The target is a DUF4974 domain-containing protein from Paludibacter, possibly just one domain of it. Its site combines a helix, a short strand and loops bearing aromatic side chains.

Target sequence: MNYRKWTLTFFFITTFTVAQSQNIGKTKLEWNYNGTLDNVLKAIGDDYNIHFVYDSLQLQNINVTYYAFEENTLSRLFDEWKNQWNLFSYVEKDRTVLITNKPLTHNERKERITELTKK

Starting antibody Fv: VH: QVQLVQSGAEVKKPGSSVKVSCKASGGSSSLRSVYISWVRQAPGQGLEWMGGIRPRYGLINYAQKFQGRVTITADESTSTAYMELSSLRSEDTAVYYCARYNRKTKEQVWGQGTTVTVSS VL: DIQMTQSPSSVSTSVGDRVTITCRASQDVGKHFAWYQQKPGKAPKLLIYDVTKLQSGVPSRFSGSGSGTDFTLTISTLQPEDFATYYCQQAFGAAPTFGGGTKVDIK

Backbone model:
Amino acid sequence: MNYRKWTLTFFFITTFTVAQSQNIGKTKLEWNYNGTLDNVLKAIGDDYNIHFVYDSLQLQNINVTYYAFEENTLSRLFDEWKNQWNLFSYVEKDRTVLITNKPLTHNERKERITELTKK
Amino acid sequence: QVQLVQSGAEVKKPGSSVKVSCKASGGSSSLRSVYISWVRQAPGQGLEWMGGIRPRYGLINYAQKFQGRVTITADESTSTAYMELSSLRSEDTAVYYCARYNRKTKEQVWGQGTTVTVSS
Amino acid sequence: DIQMTQSPSSVSTSVGDRVTITCRASQDVGKHFAWYQQKPGKAPKLLIYDVTKLQSGVPSRFSGSGSGTDFTLTISTLQPEDFATYYCQQAFGAAPTFGGGTKVDIK
């Protein structure tokens, strides 16, 4: 399995190197994210090469702020989302994370991913 | 080779507002992969970050000192970012810079600066 | 916010000298640390990012070091074009902040 180290350079007057973790849950946020969860997931997905699959209408009214100094991992955020907003995060193949508002079986996850990516 | 051109110098009275523009030209002017920061420098003083925007995702951060007085926006159709500072005071006299990083090209570019003078 | 304390505030020096500028952060900033150069009437220019990495086009006489809260910019052999003001900057906290600057002047 090839793991490519992404050099993620952000301009808030400086740059930094971001390593892409093979274990998505261990991904450590090294940037500040402030906005709706929908927009934040788009940014995190672009930054760490993660394909988040979700119904954007379900996430548009959730506001989050994550600072680099908090040393958040995605696993910790998945737990936060479950505890606070009853959102279920499923790590799937091909660096895909499905987020749902109810628990799903394996077959339901596959169907839901297909449904949401068709748009 | 992207260049950032800022709007011209302004002289303002206390209590008014100023809106500085920052337009990208040359090279790729798209805002899809860019981060834009606003940094000011008072005469004889150091650099002070005011806030920044990630236009594609609508993510905006403001320095706490300027929260409530500063509004940062971007217009993708014109490749232009804006910073508006309200309720101006004499201590807001400074040169205001925009700075842009393109994640795709990895370019870091600064505008020429805009002098704002606040005097009674 | 994270305070950045730069020293010295100025240094008088000669071409060919080694110049060392220090910067202390009020808390651990990890690798989220940079150095900038600014000449009068011009925008700042990024020199070093991630503590030690030279930006493209920056001469190798510039080097950065340090970790945690204490950081150093070194100019190994000062050139005439290096007379400028230098700023440290952290990007770890909720907002990036800069040091007060170090003016490097001809003696």

Structures and outcomes here are computed, so experiments might tell a different story. Numbering runs sequentially along each chain. Antibody residues are marked VH or VL, and unmarked residues are the target's. Each round is compared with the parent, the best design so far.

## Round 1: CDR-L2 and CDR-L3

VL Asp50 grazes Thr15, while VL Ala94 packs against Tyr67 and hydrogen-bonds to Asn32 through backbone. What does VL p.Asp50Asn + p.Ala94Phe do?

Prediction: Binding is expected to be weaker, so the parent stays. No reliable pose emerges, and neither change can be singled out.

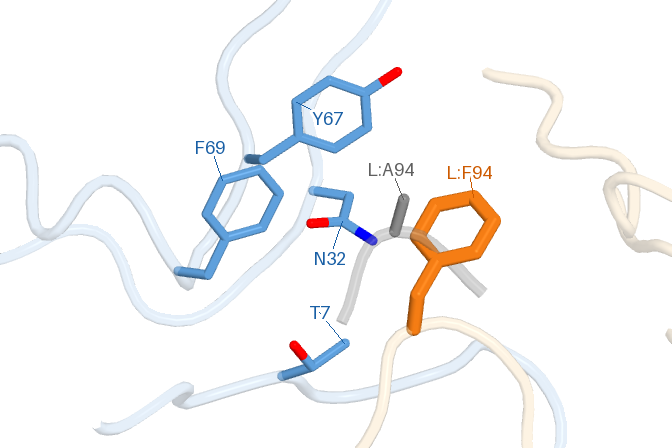
VL p.Ala94Phe with Asn32, Tyr67 and Phe69, showing the old side chain in gray, the new in orange and target residues in blue. Only one of the repeated predictions is pictured each time, with dashes for its possible hydrogen bonds; the description keeps to bonds found in a majority of the models.

## Round 2: Two charges

VH Gln108, in CDR-H3, has no steady contact, and VL Ala94 meets Asn32 and Tyr67. How does VH p.Gln108Glu + VL p.Ala94Arg fare?

Prediction: The pair is predicted to improve binding and becomes the parent. VH Glu108 makes no steady contact either. VL Arg94 loses the backbone bond but packs against Tyr67 and Phe69. Arginine often suits aromatic faces, though its contribution is not isolated here.

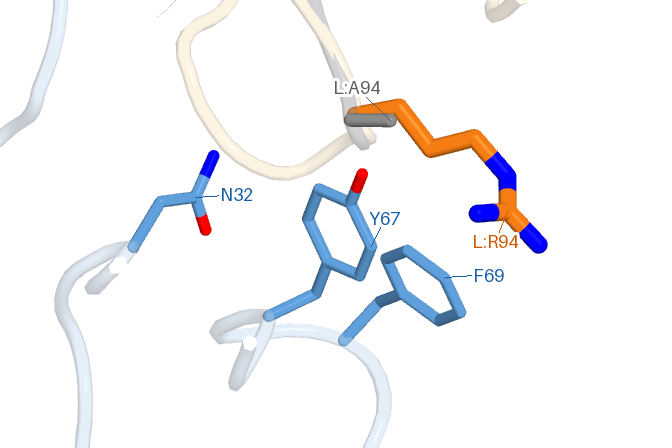
VL p.Ala94Arg with Asn32, Tyr67 and Phe69.

## Round 3: Valine in CDR-L3

VL Arg94 lies against Tyr67 and Phe69. What follows from VL p.Arg94Val?

Prediction: Valine comes out behind in the prediction and is dropped. No dependable pose forms; a short, branched side chain may fit these rings poorly.

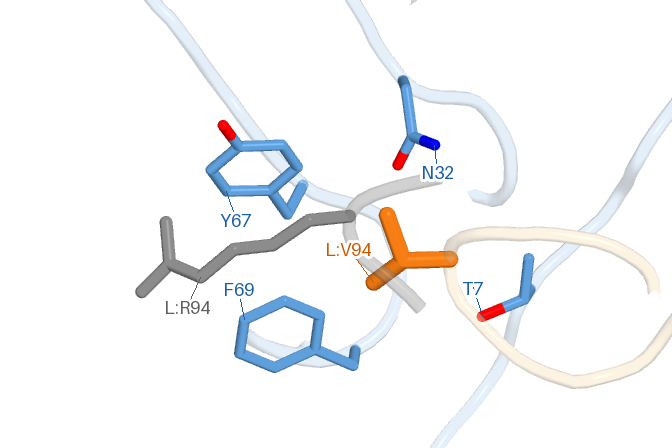
VL p.Arg94Val with Asn32, Tyr67 and Phe69.

## Round 4: Lysine in CDR-H3

VH Arg103 touches Leu8 and forms salt bridges with Asp46 and Asp47. Does VH p.Arg103Lys matter?

Prediction: Predicted binding is about the same, and the parent stays. In a shifted pose, lysine meets Phe16 and bridges only to Asp47, while VH Arg54 loses its bridge to Asp46. Those Asp46 bridges appear dispensable.

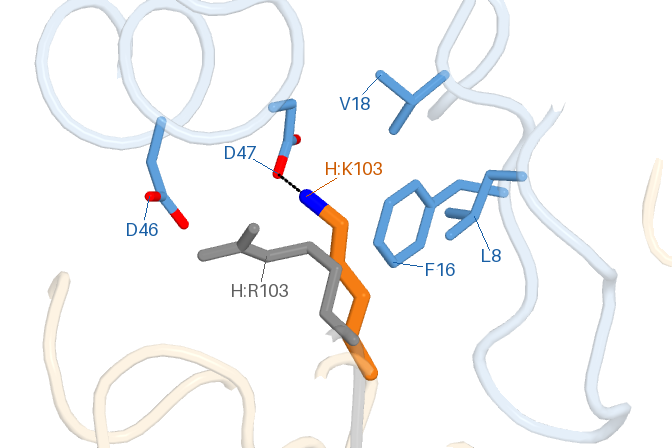
VH p.Arg103Lys with Leu8, Phe16, Asp46 and Asp47.

## Round 5: Isoleucine in CDR-H3

VH Arg103 still contacts Leu8, Asp46 and Asp47. What about VH p.Arg103Ile?

Prediction: Predicted binding is stronger, giving a new parent. The pose shifts, isoleucine packs against Trp31, and VH Arg56 gains a salt bridge to Asp46. Covering a hydrophobic ring probably repays the lost charge pairs.

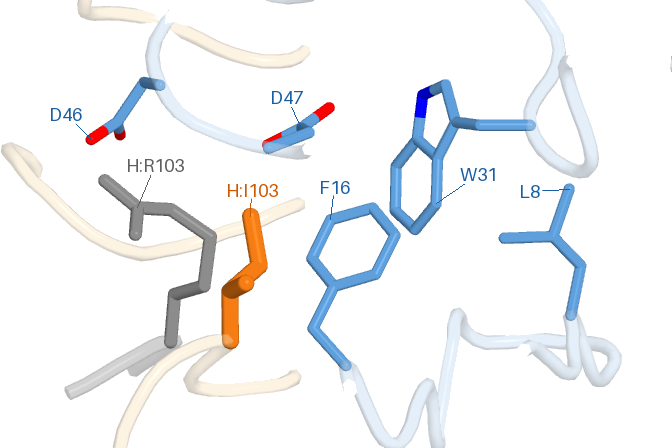
VH p.Arg103Ile with Trp31, Asp46 and Asp47.

## Round 6: Tryptophan in CDR-L3

VL Arg94 rests on Tyr67 and Phe69. How does VL p.Arg94Trp compare?

Prediction: Tryptophan comes out ahead in the prediction and is carried forward. Its broad ring covers Asn32, Asn34 and Tyr67. As the pose shifts, VH Arg32 bridges to Asp46 and VH Ser33 hydrogen-bonds to Asp47, while the VH Arg54–Asp46 bridge and VH Ile60–Asn34 backbone bond disappear. The benefit may therefore be spread across the interface.

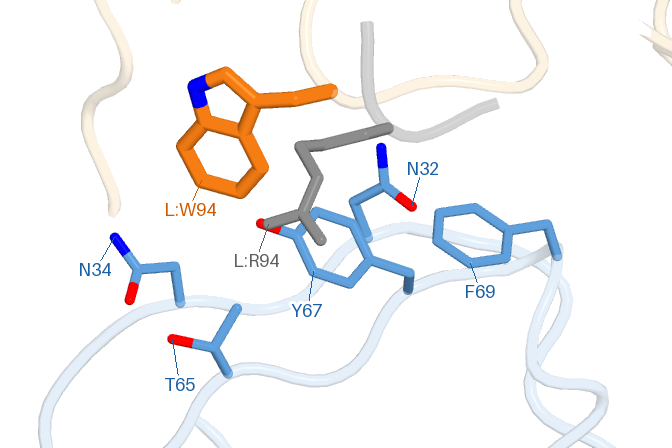
VL p.Arg94Trp with Asn32, Asn34, Tyr67 and Phe69.

## Round 7: Serine and aspartate

VH Arg32, in CDR-H1, packs and pairs with Asp46, and VL Trp94 covers Asn32, Asn34 and Tyr67. What does VH p.Arg32Ser + VL p.Trp94Asp bring?

Prediction: The pair is predicted to impair binding and is discarded. In a different pose, serine only brushes Asp46 and aspartate hardly reaches Phe69. Either loss of contact could be responsible.

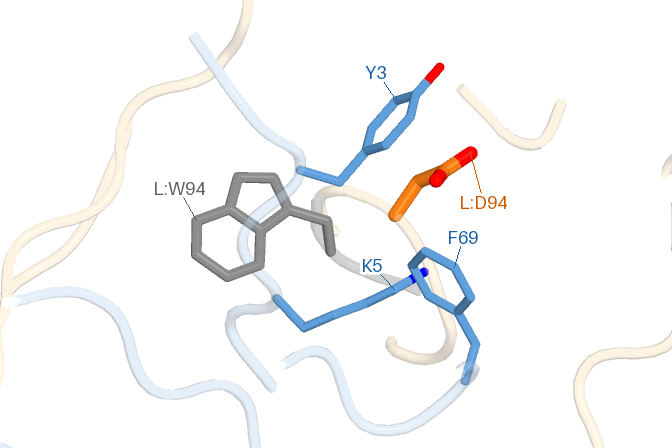
VL p.Trp94Asp with Tyr3, Lys5 and Phe69, the old binder overlaid on the new pose.

## Round 8: Asparagine and arginine

VH Arg32 pairs with Asp46, and VL Gly93 makes a backbone hydrogen bond to Asn32. Where does VH p.Arg32Asn + VL p.Gly93Arg land?

Prediction: Predicted binding is weaker, so the parent remains. VL Arg93 keeps the bond and reaches Tyr67 and Phe69, but VH Asn32 scarcely meets Asp46, and the VL Lys31–Glu30 salt bridge goes. Lost charge pairs may outweigh the added packing.

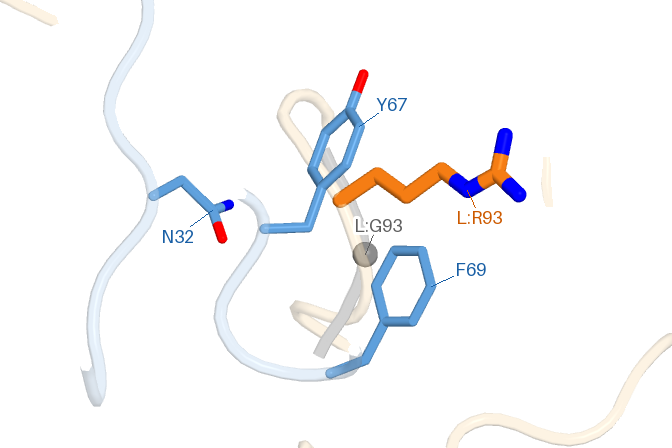
VL p.Gly93Arg with Asn32, Tyr67 and Phe69.

## Round 9: Around Trp31

VH Tyr35, in CDR-H1, and VH Ile103 both pack against Trp31. What happens with VH p.Tyr35Val + p.Ile103Tyr?

Prediction: This design comes out far behind in the prediction and is set aside. The pose differs, with valine against Phe10 and Phe11 and the new tyrosine skimming Asp46. Leaving Trp31 is a plausible cause, attributable to neither change alone.

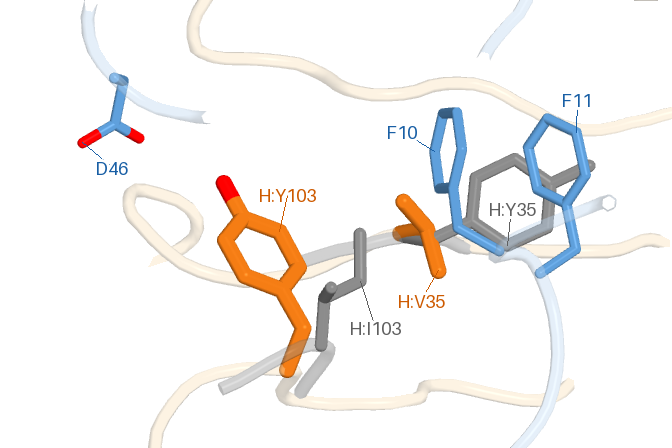
VH p.Tyr35Val + p.Ile103Tyr with Phe10, Phe11 and Asp46, the old binder overlaid on the new pose.

## Round 10: CDR-H1 and CDR-L3

VH Ser33 hydrogen-bonds to Asp47 and the Asp46 backbone, and VL Trp94 covers Asn32, Asn34 and Tyr67. What comes of VH p.Ser33Tyr + VL p.Trp94Arg?

Prediction: Together they are predicted to improve binding, and both carry forward. VH Tyr33 only grazes the aspartates, while VL Arg94 returns to Tyr67 and Phe69. The shifted pose restores the VH Ile60–Asn34 bond but loses salt bridges to Asp46. These contacts do not readily explain the gain.

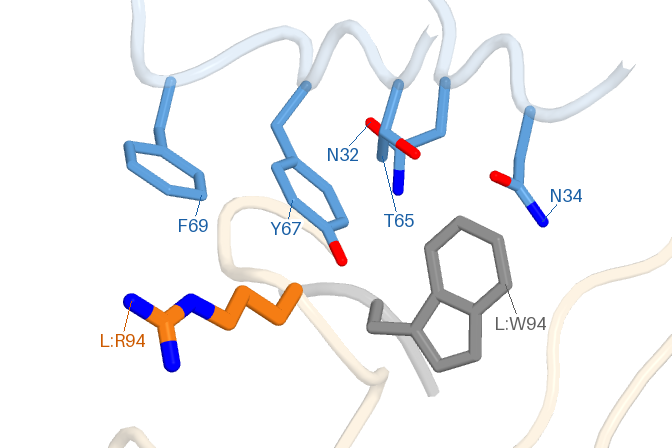
VL p.Trp94Arg with Asn32, Asn34, Tyr67 and Phe69.

## Round 11: Alanine in CDR-L3

VL Phe92 packs against Phe69. What is the effect of VL p.Phe92Ala?

Prediction: Modelled binding is essentially unchanged, and the parent stays. The pose shifts and alanine hardly meets Phe69, suggesting this ring pairing is optional.

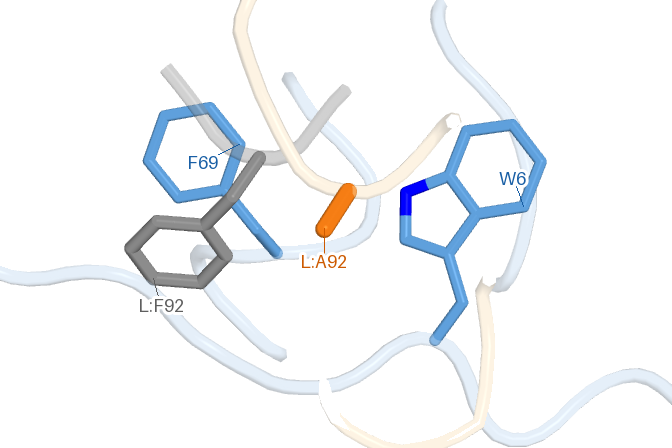
VL p.Phe92Ala with Trp6 and Phe69.

## Round 12: CDR-H1 and CDR-L1

VH Tyr35 lies on Trp31, and VL His32 has no steady partner. How does VH p.Tyr35Ile + VL p.His32Lys perform?

Prediction: It draws about level in the prediction and is not kept. Isoleucine still packs against Trp31, perhaps supplying enough hydrophobic surface, and lysine brushes Leu29. The shifted pose gains bonds to Asp46 but loses the VH Ile60–Asn34 bond and VH Tyr101's contact with Trp31.

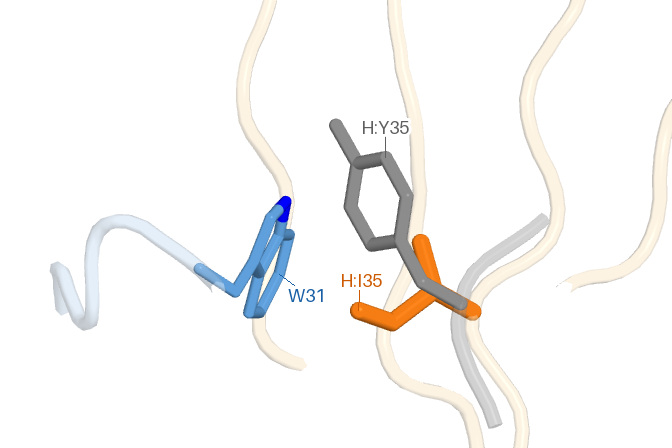
VH p.Tyr35Ile with Trp31, the old binder overlaid on the new pose.

## Round 13: Along CDR-L3

VL Phe92 contacts Phe69, while VL Pro96 touches nothing steadily. What does VL p.Phe92Ala + p.Pro96Tyr do?

Prediction: Predicted binding is much the same, leaving the parent in place. In a shifted pose, both new residues hydrogen-bond to Asn32, and alanine packs against Phe69. The added bonds may merely replace bonds to water.

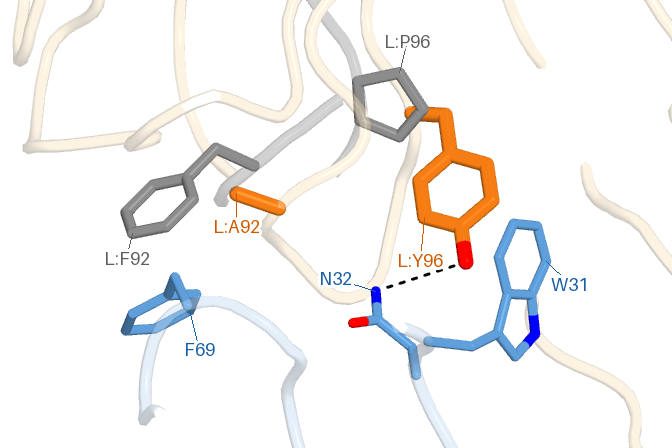
VL p.Phe92Ala + p.Pro96Tyr with Trp31, Asn32 and Phe69.

## Round 14: Aspartate in CDR-H2

VH Gly58 makes no steady contact. How does VH p.Gly58Asp fare?

Prediction: It is predicted to impair binding and is dropped. Aspartate just reaches Asn39, and the shifted pose adds bonds to Asp46 and Asp47. The contacts leave the decline unexplained, though the loop may need glycine's flexibility.

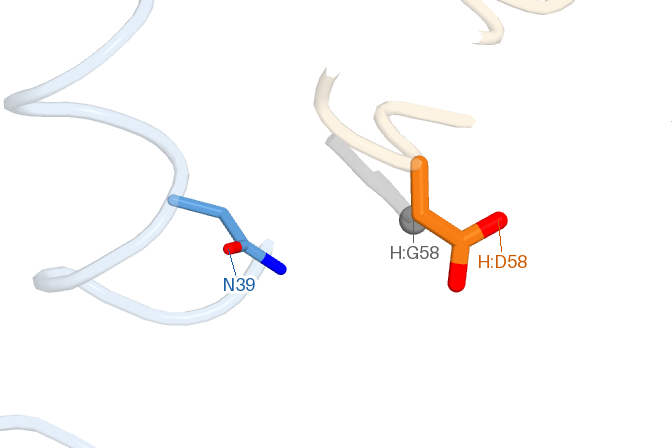
VH p.Gly58Asp with Asn39.

## Round 15: Arginine in CDR-H2

VH Tyr57 packs against Lys42, Ala43 and Asp46, hydrogen-bonding to Asp46 and, through backbone, Asn39. What follows from VH p.Tyr57Arg?

Prediction: Predicted binding is far weaker, and the parent stands. No trustworthy pose emerges. Arginine probably cannot reproduce the ring's fit on the helix, and Lys42 may repel it.

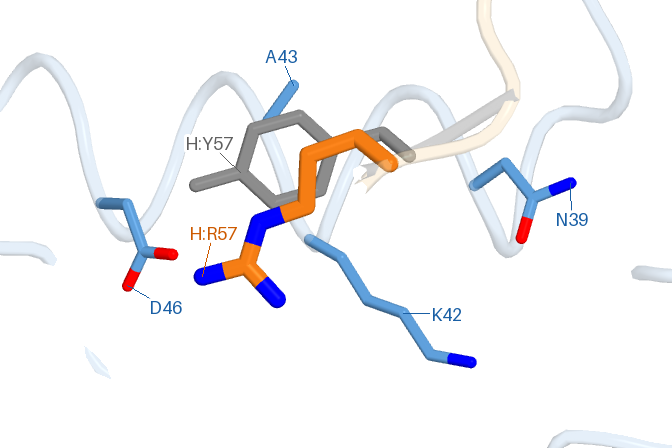
VH p.Tyr57Arg with Asn39, Lys42, Ala43 and Asp46, the variant overlaid on the parent's pose.

## What the target wants

The best design comes from round 10 and carries VH p.Ser33Tyr + p.Arg103Ile + p.Gln108Glu + VL p.Ala94Arg. Its predicted binding is far stronger than at the start, with a confidently modelled interface.

Final design: VH: QVQLVQSGAEVKKPGSSVKVSCKASGGSSSLRYVYISWVRQAPGQGLEWMGGIRPRYGLINYAQKFQGRVTITADESTSTAYMELSSLRSEDTAVYYCARYNIKTKEEVWGQGTTVTVSS VL: DIQMTQSPSSVSTSVGDRVTITCRASQDVGKHFAWYQQKPGKAPKLLIYDVTKLQSGVPSRFSGSGSGTDFTLTISTLQPEDFATYYCQQAFGRAPTFGGGTKVDIK

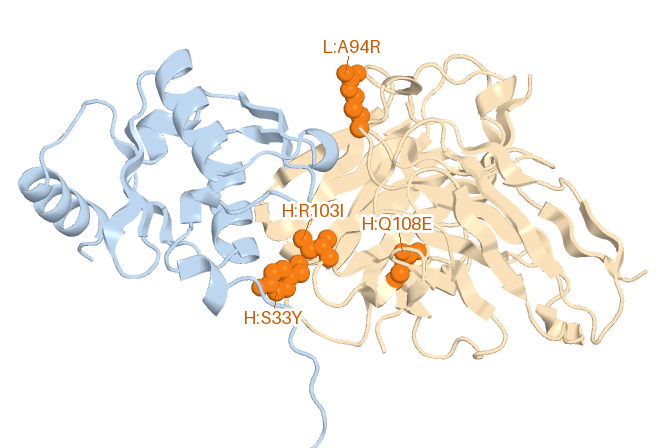
The final complex, target pale blue and binder pale orange, with side chains that differ from the start as orange spheres.

On the helix, the predictions favor tyrosine at VH 57 beside glycine at VH 58. VH Arg54 pairs with Asp47, VH Leu59 packs against Asn39 and Val40, and VH Ile60 bonds to Asn34, though none is varied. Around Trp31 they favor hydrophobic packing: isoleucine at VH 103, with VH Tyr101 and tyrosine or isoleucine at VH 35. Near Tyr67 they favor arginine or tryptophan at VL 94, depending on the other changes, while VL 92 tolerates alanine.

The predictions argue against arginine at VH 57, aspartate at VH 58 and valine at VL 94. Replacing VH Arg32, or combining VH Val35 with VH Tyr103, also looks risky, although that evidence comes only from paired changes. Extra salt bridges and hydrogen bonds alone do not reliably improve predicted binding.